# A nanobody against a Streptosporangiaceae ester cyclase

The starting design is a nanobody that lies across several strands and neighboring loops of its target, an ester cyclase from Streptosporangiaceae (possibly one domain of it).

Target: MSDLWAVKRQLADALNEHNLEAVLEVFSPDAVLVSPFGVAEGHEQIGWMYEQVFRSFPDFQLIVWYEATACDAPMMVEWTATGTHLGPILLPDGREMEATNRPVTFRGTCASFVEDGKIKTHREYFDQLELYTQLGLGLAEVAS

Starting nanobody: EVQLVESGGGLVQAGGSLRLSCVASGITSDIYSMAWYRQPPGNERDWVATIGRSYTVYADSVKGRFTVSRDNAKNTLYLQMNSLEPEDTATYYCWDFFRRIWGQGTLVTVSS

This is the structural model for those sequences.
Amino acid sequence: MSDLWAVKRQLADALNEHNLEAVLEVFSPDAVLVSPFGVAEGHEQIGWMYEQVFRSFPDFQLIVWYEATACDAPMMVEWTATGTHLGPILLPDGREMEATNRPVTFRGTCASFVEDGKIKTHREYFDQLELYTQLGLGLAEVAS
Amino acid sequence: EVQLVESGGGLVQAGGSLRLSCVASGITSDIYSMAWYRQPPGNERDWVATIGRSYTVYADSVKGRFTVSRDNAKNTLYLQMNSLEPEDTATYYCWDFFRRIWGQGTLVTVSS
């Protein structure tokens, strides 16, 4: 049996190489990815999502903080992502924000459920406000 | 306390070369992704290049002319700038993504 943690390392390596083909190979063909940006089902939608990450941040890098736990279903890690905002980024309201050239560093966690040596379910959690404030956005009160 | 100090800037004729250094001091943990930025006079700070663990990425305007490298034993980031043009005139800054700190900058002036 493959080391389950090898699958997570393979994903991180593929993301850090910006190798979309290698990223998708870590996921089952029918995998589901859930993130603050929405739900992506299957390789086409998952590929599109990661492609947007590389488009927005052509120098994207991921630092994964692996931990030994008593629970390996799902496997959980913490991560730090870095990049420079050099391409359009899709905002939650549907607009695209133009490149700001600002550097970003933001943190998150993810949970992965692995079946047959591939990720079947992958859930991403991160603070979107941490990201958007570094891009020059902030909270605004809604006038009532 | 971690500090980044750039050096190697100066006056150079168009077509010339310069090598910038960025020394990181006070480092107690690993160095991850770092970048070079530049701020032309009267303009915003623009991205030049990023060096990660296994790859480098360059702005289109400097590809083929600039090379970023680093010496992890010396905690030093380098920017080799060749075929300099007047448009490369700027204050050059290094950036540590993980620690989110800037250096103080080093001025490069390219004359025609």

Numbering is sequential along each chain and follows no antibody scheme. All structures and outcomes here come from computation, not experiment.

CDR1 rests on target Ile63 and Trp65, while CDR2 gathers around target Asp59. CDR3 covers target Thr82, Gly83 and Pro103 and reaches Trp65, Thr105 and Gln134. The framework also takes part: binder Trp47 lies against target Thr84 and Leu86, and binder Tyr37 and Asp46 hydrogen-bond to target Asn101.

Each mutant carries one or more swaps in the binder and is compared with the parent sequence, the best design up to that point.

## CDR1, CDR3 and the target's strands

Ser33→Ala/Phe98→Tyr changes a CDR1 serine that grazes target Gln61 and Thr82, and a CDR3 ring that rests on target Trp65. Predicted affinity falls sharply. The mutant has no reliable pose, so neither its contacts nor each swap's share of the loss can be read.

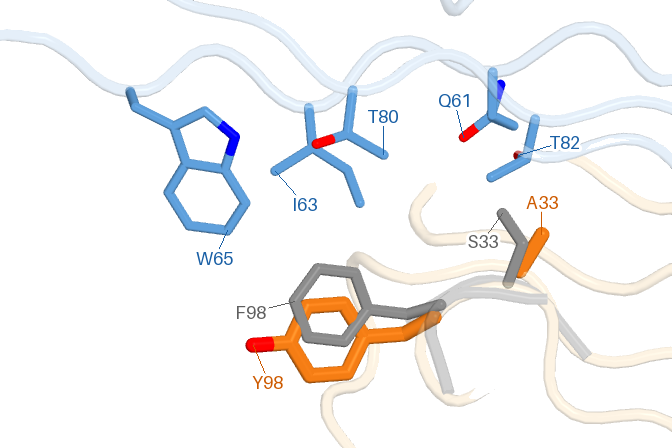
Ser33→Ala/Phe98→Tyr laid onto the parent's pose near target Gln61, Trp65 and Thr82, with old side chains gray, new ones orange and target residues blue. Here and below, any dashes link polar atoms that lie close in one sampled model; the text goes by what most predictions agree on, which may be fewer bonds.

Phe97→Tyr adds a hydroxyl to the CDR3 ring that covers target Thr82, Gly83 and Pro103 and whose backbone hydrogen-bonds to target Thr105. This is a much poorer predicted binder. The tyrosine keeps most of those contacts and gains a hydrogen bond to target Thr84, but it leaves Gly83, and binder Arg100 loses target Gln134. The site may be too snug for the hydroxyl: a new hydrogen bond need not repay disturbed packing.

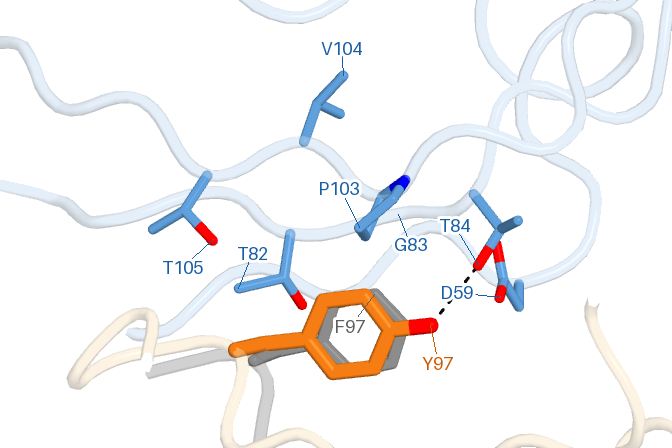
Phe97→Tyr among target Thr82, Gly83, Thr84, Pro103 and Thr105.

Ser33→Ala/Ser54→Gly trims two serines, the first lightly touching target Gln61 and Thr82, the second, in CDR2, brushing target Asn16. Predicted affinity drops steeply, and no dependable pose emerges. Such faint contacts hardly explain the loss. Ala33 is shared with the first mutant and is therefore a suspect, though glycine could also loosen CDR2.

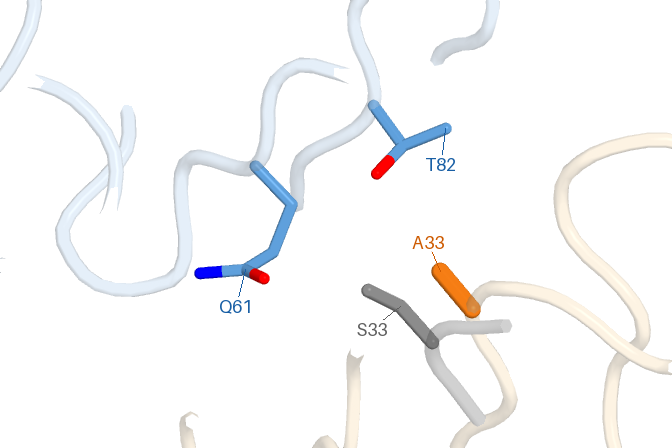
Ser33→Ala beside target Gln61 and Thr82.

In Tyr32→Leu/Arg100→Pro, the old CDR1 ring lies on target Ile63 and Trp65, and the old CDR3 arginine against target Thr105 and Gln134. The result is a far poorer predicted binder, which cannot be placed with confidence. Proline restricts the backbone and might distort CDR3, but its effect is not separated from the loss of the ring.

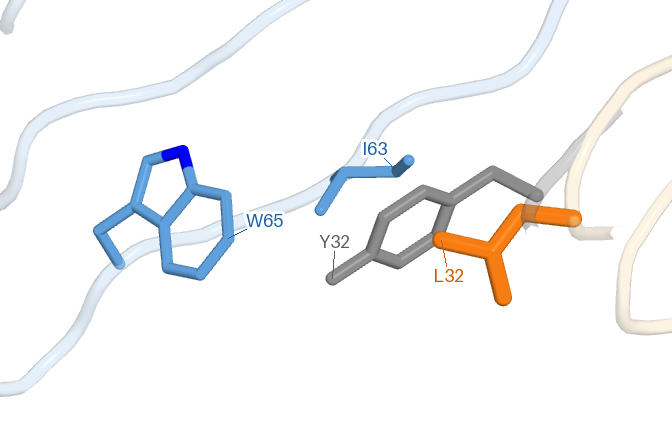
Tyr32→Leu next to target Ile63 and Trp65.

Phe97→Arg puts a flexible, charged side chain in place of the ring on target Thr82, Gly83 and Pro103. Predicted affinity falls a long way, and the pose becomes uncertain. Together with the tyrosine result, this suggests a site suited to a flat, nonpolar group.

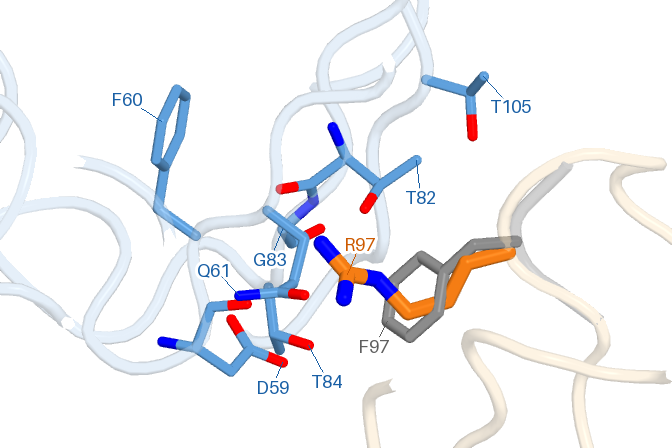
Phe97→Arg laid onto the parent's pose, near target Thr82, Gly83, Thr84 and Thr105.

## CDR2 and the loop around target Asp59

Thr50→Gln lengthens a CDR2 residue that both presses against target Asp59 and hydrogen-bonds to it. The mutant is a much poorer predicted binder, with no trustworthy pose. Glutamine can also donate hydrogen bonds, so the likely trouble is geometry: threonine holds its hydroxyl close to the backbone, while the longer amide may overshoot or crowd the site.

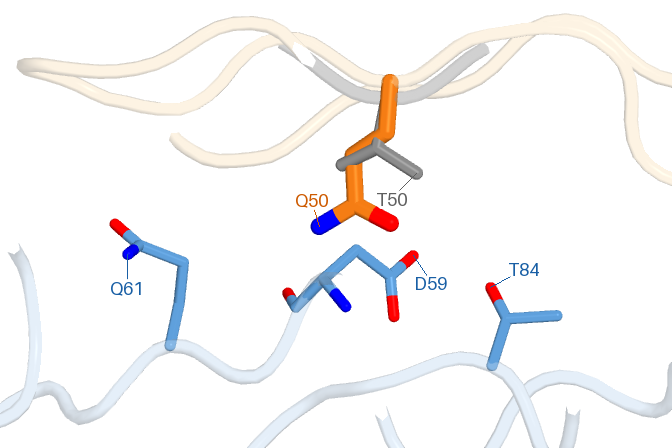
Thr50→Gln laid onto the parent's pose, by target Asp59, Gln61 and Thr84.

Val57→Leu/Phe98→Tyr alters the CDR2 valine against target Asp59 and the ring on target Trp65. Predicted affinity is essentially unchanged, and the starting design remains the parent sequence. Leu57 meets target Pro58 instead of Asp59, while Tyr98 touches target Ile63 as well as Trp65. Since Tyr98 is tolerated here, Ala33 becomes the likelier cause of the first mutant's loss, although it is never tested alone.

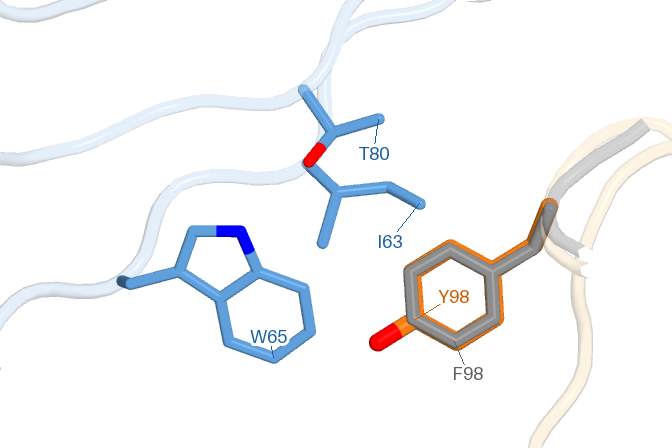
Phe98→Tyr with target Ile63, Trp65 and Thr80.

Tyr55→Arg replaces a CDR2 ring that leans on target Asp59 and hydrogen-bonds to the backbone of target Phe60. This is a better predicted binder, and it becomes the parent sequence. The arginine reaches a different patch, lying along target Glu17 and His18 and hydrogen-bonding to His18 and the backbone of target Pro58. Its length and several donor groups probably suit this polar edge, and the nearby acidic residues may favor its positive charge.

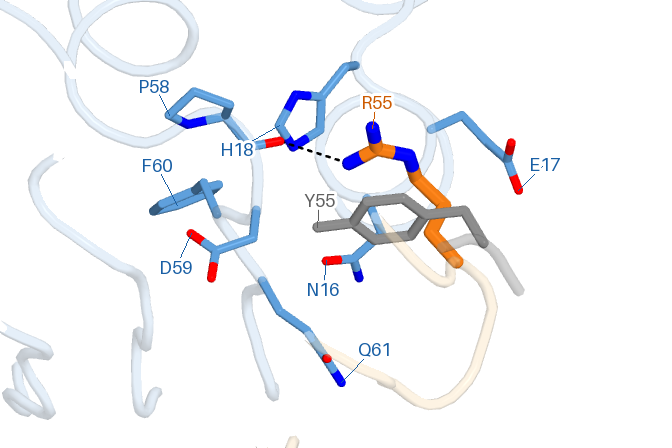
Tyr55→Arg among target Glu17, His18, Pro58, Asp59 and Phe60.

## The patch around target Ile63

Ile31→Thr/Tyr32→Arg makes two CDR1 positions more polar. The isoleucine only skims target Ile63 and Trp65, whereas the tyrosine sits firmly on both. Predicted affinity holds about level, and neither swap is kept. Both new residues merely graze Ile63, and binder Ser33 gains a hydrogen bond to target Thr82. That bond may offset the lost packing, or the ring may contribute less than its contacts suggest.

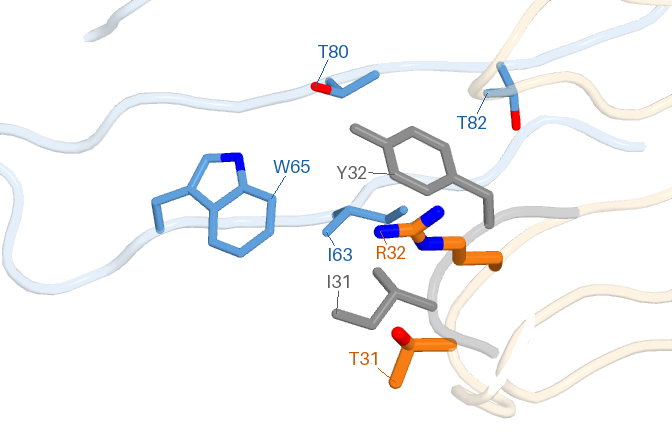
Ile31→Thr/Tyr32→Arg near target Ile63, Trp65 and Thr82.

Arg53→Ile/Phe98→Ile changes a CDR2 arginine that brushes target Gln61, and the CDR3 phenylalanine, which has no persistent target contact in the current parent. Predicted affinity rises, and both swaps join Arg55 in the parent sequence. Ile53 packs against target Ile63 and hydrogen-bonds through its backbone to Gln61, while Ile98 meets target Ile63 and Thr80. Two branched, nonpolar side chains now flank the same hydrophobic residue, which plausibly explains the gain, though neither can be credited alone.

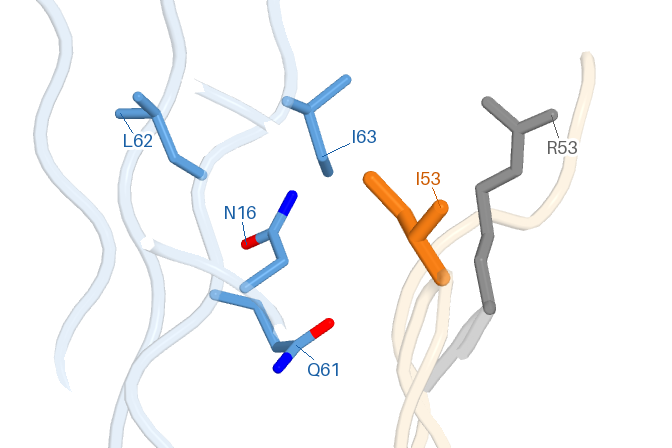
Arg53→Ile beside target Gln61, Leu62 and Ile63.

Ser33→Val removes a hydroxyl that, in this parent, hydrogen-bonds to target Thr82. The mutant is a comparable predicted binder and is not carried forward. Valine leans on target Gln61 instead, and binder Ile98 loses target Thr80. The hydroxyl is thus dispensable here, perhaps because valine supplies packing that the smaller alanine could not.

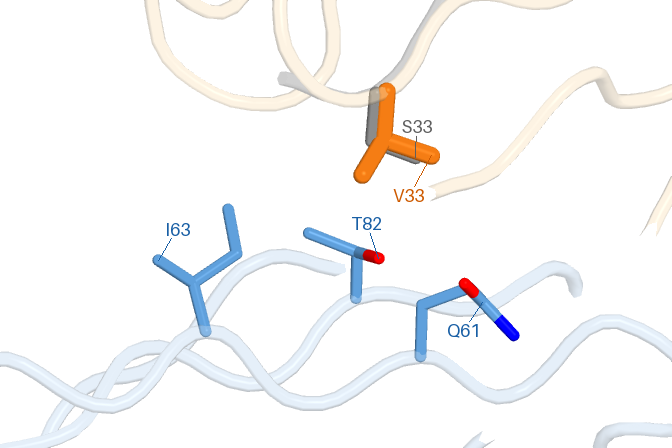
Ser33→Val with target Gln61, Ile63 and Thr82.

## Around the rim and center of the interface

Gly52→Val/Arg55→Ile enlarges a CDR2 glycine that just reaches target Gln61, and replaces the arginine that lies along target Glu17 and hydrogen-bonds to His18. Predicted affinity falls heavily, with no credible pose to inspect. Isoleucine's side chain cannot make that hydrogen bond, and valine may crowd or strain the loop, so either could be responsible.

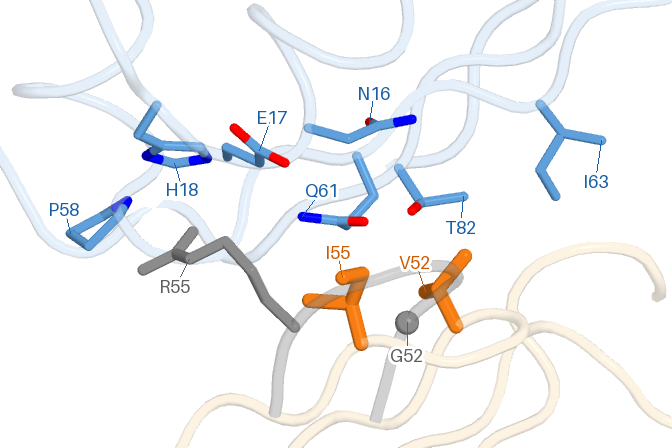
Gly52→Val/Arg55→Ile near target Glu17, His18 and Gln61.

Arg55→His/Trp95→Ile shortens the same arginine and shrinks the CDR3 tryptophan that rests on target Pro103. A far poorer predicted binder results. His55 still touches target His18 but loses the hydrogen bond and the contact with Glu17, while Ile95 stays on Pro103. Binder Ser33 packs against target Thr82, but binder Tyr32 and Ile98 lose target Trp65 and Thr80, respectively. Shorter reach at position 55 and less bulk at 95 may both unsettle the interface.

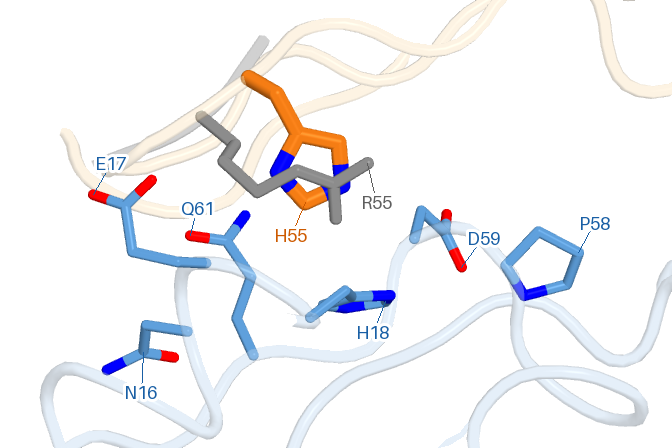
Arg55→His beside target Glu17, His18 and Pro58.

Phe97→Glu/Ile98→Leu changes the ring over target Thr82, Gly83 and Pro103, along with its neighbor on target Ile63 and Thr80. Predicted affinity falls greatly, and the binder has no convincing placement. A charge where the ring sat is the likelier cause, given the other swaps at position 97, but leucine is not tested separately.

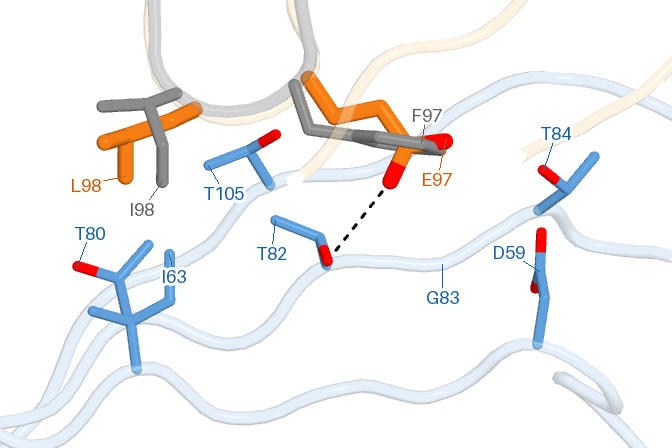
Phe97→Glu/Ile98→Leu near target Ile63, Thr80, Thr82 and Gly83.

Ser29→Asp adds a negative charge at a CDR1 position with no lasting target contact. Predicted affinity stays about the same, and the swap is not kept. The aspartate also stays clear of the target, which probably explains the indifference.

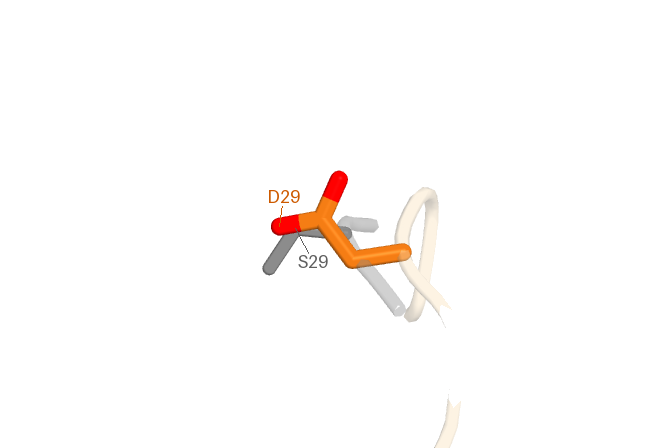
Ser29→Asp, with no target residue close enough to be drawn.

## What this target wants from a binder

The best design overall carries Arg53→Ile/Tyr55→Arg/Phe98→Ile. It is a far better predicted binder than the start, and its modelled interface is confident.

Final nanobody: EVQLVESGGGLVQAGGSLRLSCVASGITSDIYSMAWYRQPPGNERDWVATIGISRTVYADSVKGRFTVSRDNAKNTLYLQMNSLEPEDTATYYCWDFIRRIWGQGTLVTVSS

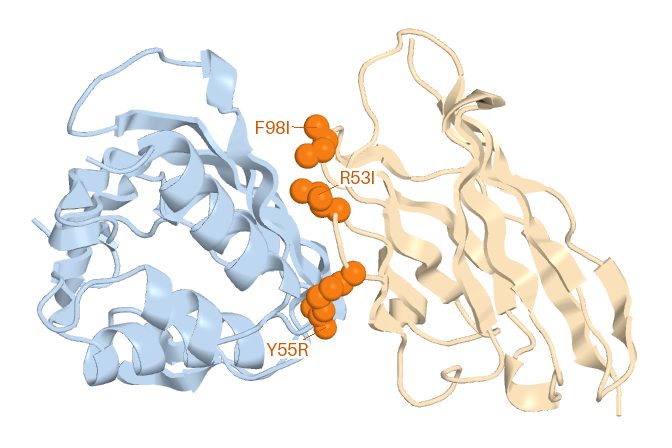
The whole final complex, with the target pale blue, the binder pale orange and the side chains that differ from the start as orange spheres.

The predictions favor a nonpolar center with well-placed polar contacts around it. Binder position 97 does best as phenylalanine over target Thr82, Gly83 and Pro103, and position 50 as a short hydroxyl-bearing residue at target Asp59. Position 55 favors a long, positively charged donor that reaches target Glu17 and His18. Isoleucines at binder positions 53 and 98, supported as a pair, cover target Ile63. Binder Tyr37, Trp47, Trp95 and Trp102 add aromatic packing around target Thr84, Leu86 and Pro103, although their individual value is untested.

The predictions argue most directly against polar or charged replacements for binder Phe97 and against glutamine at position 50. Alanine at 33, valine at 52, glycine at 54, isoleucine or histidine at 55, isoleucine at 95 and proline at 100 also call for caution, though each appears only in paired swaps. Binder positions 29, 31, 32 and 57 look more forgiving, as does valine at 33, but none of the mutants tried there brings a predicted gain.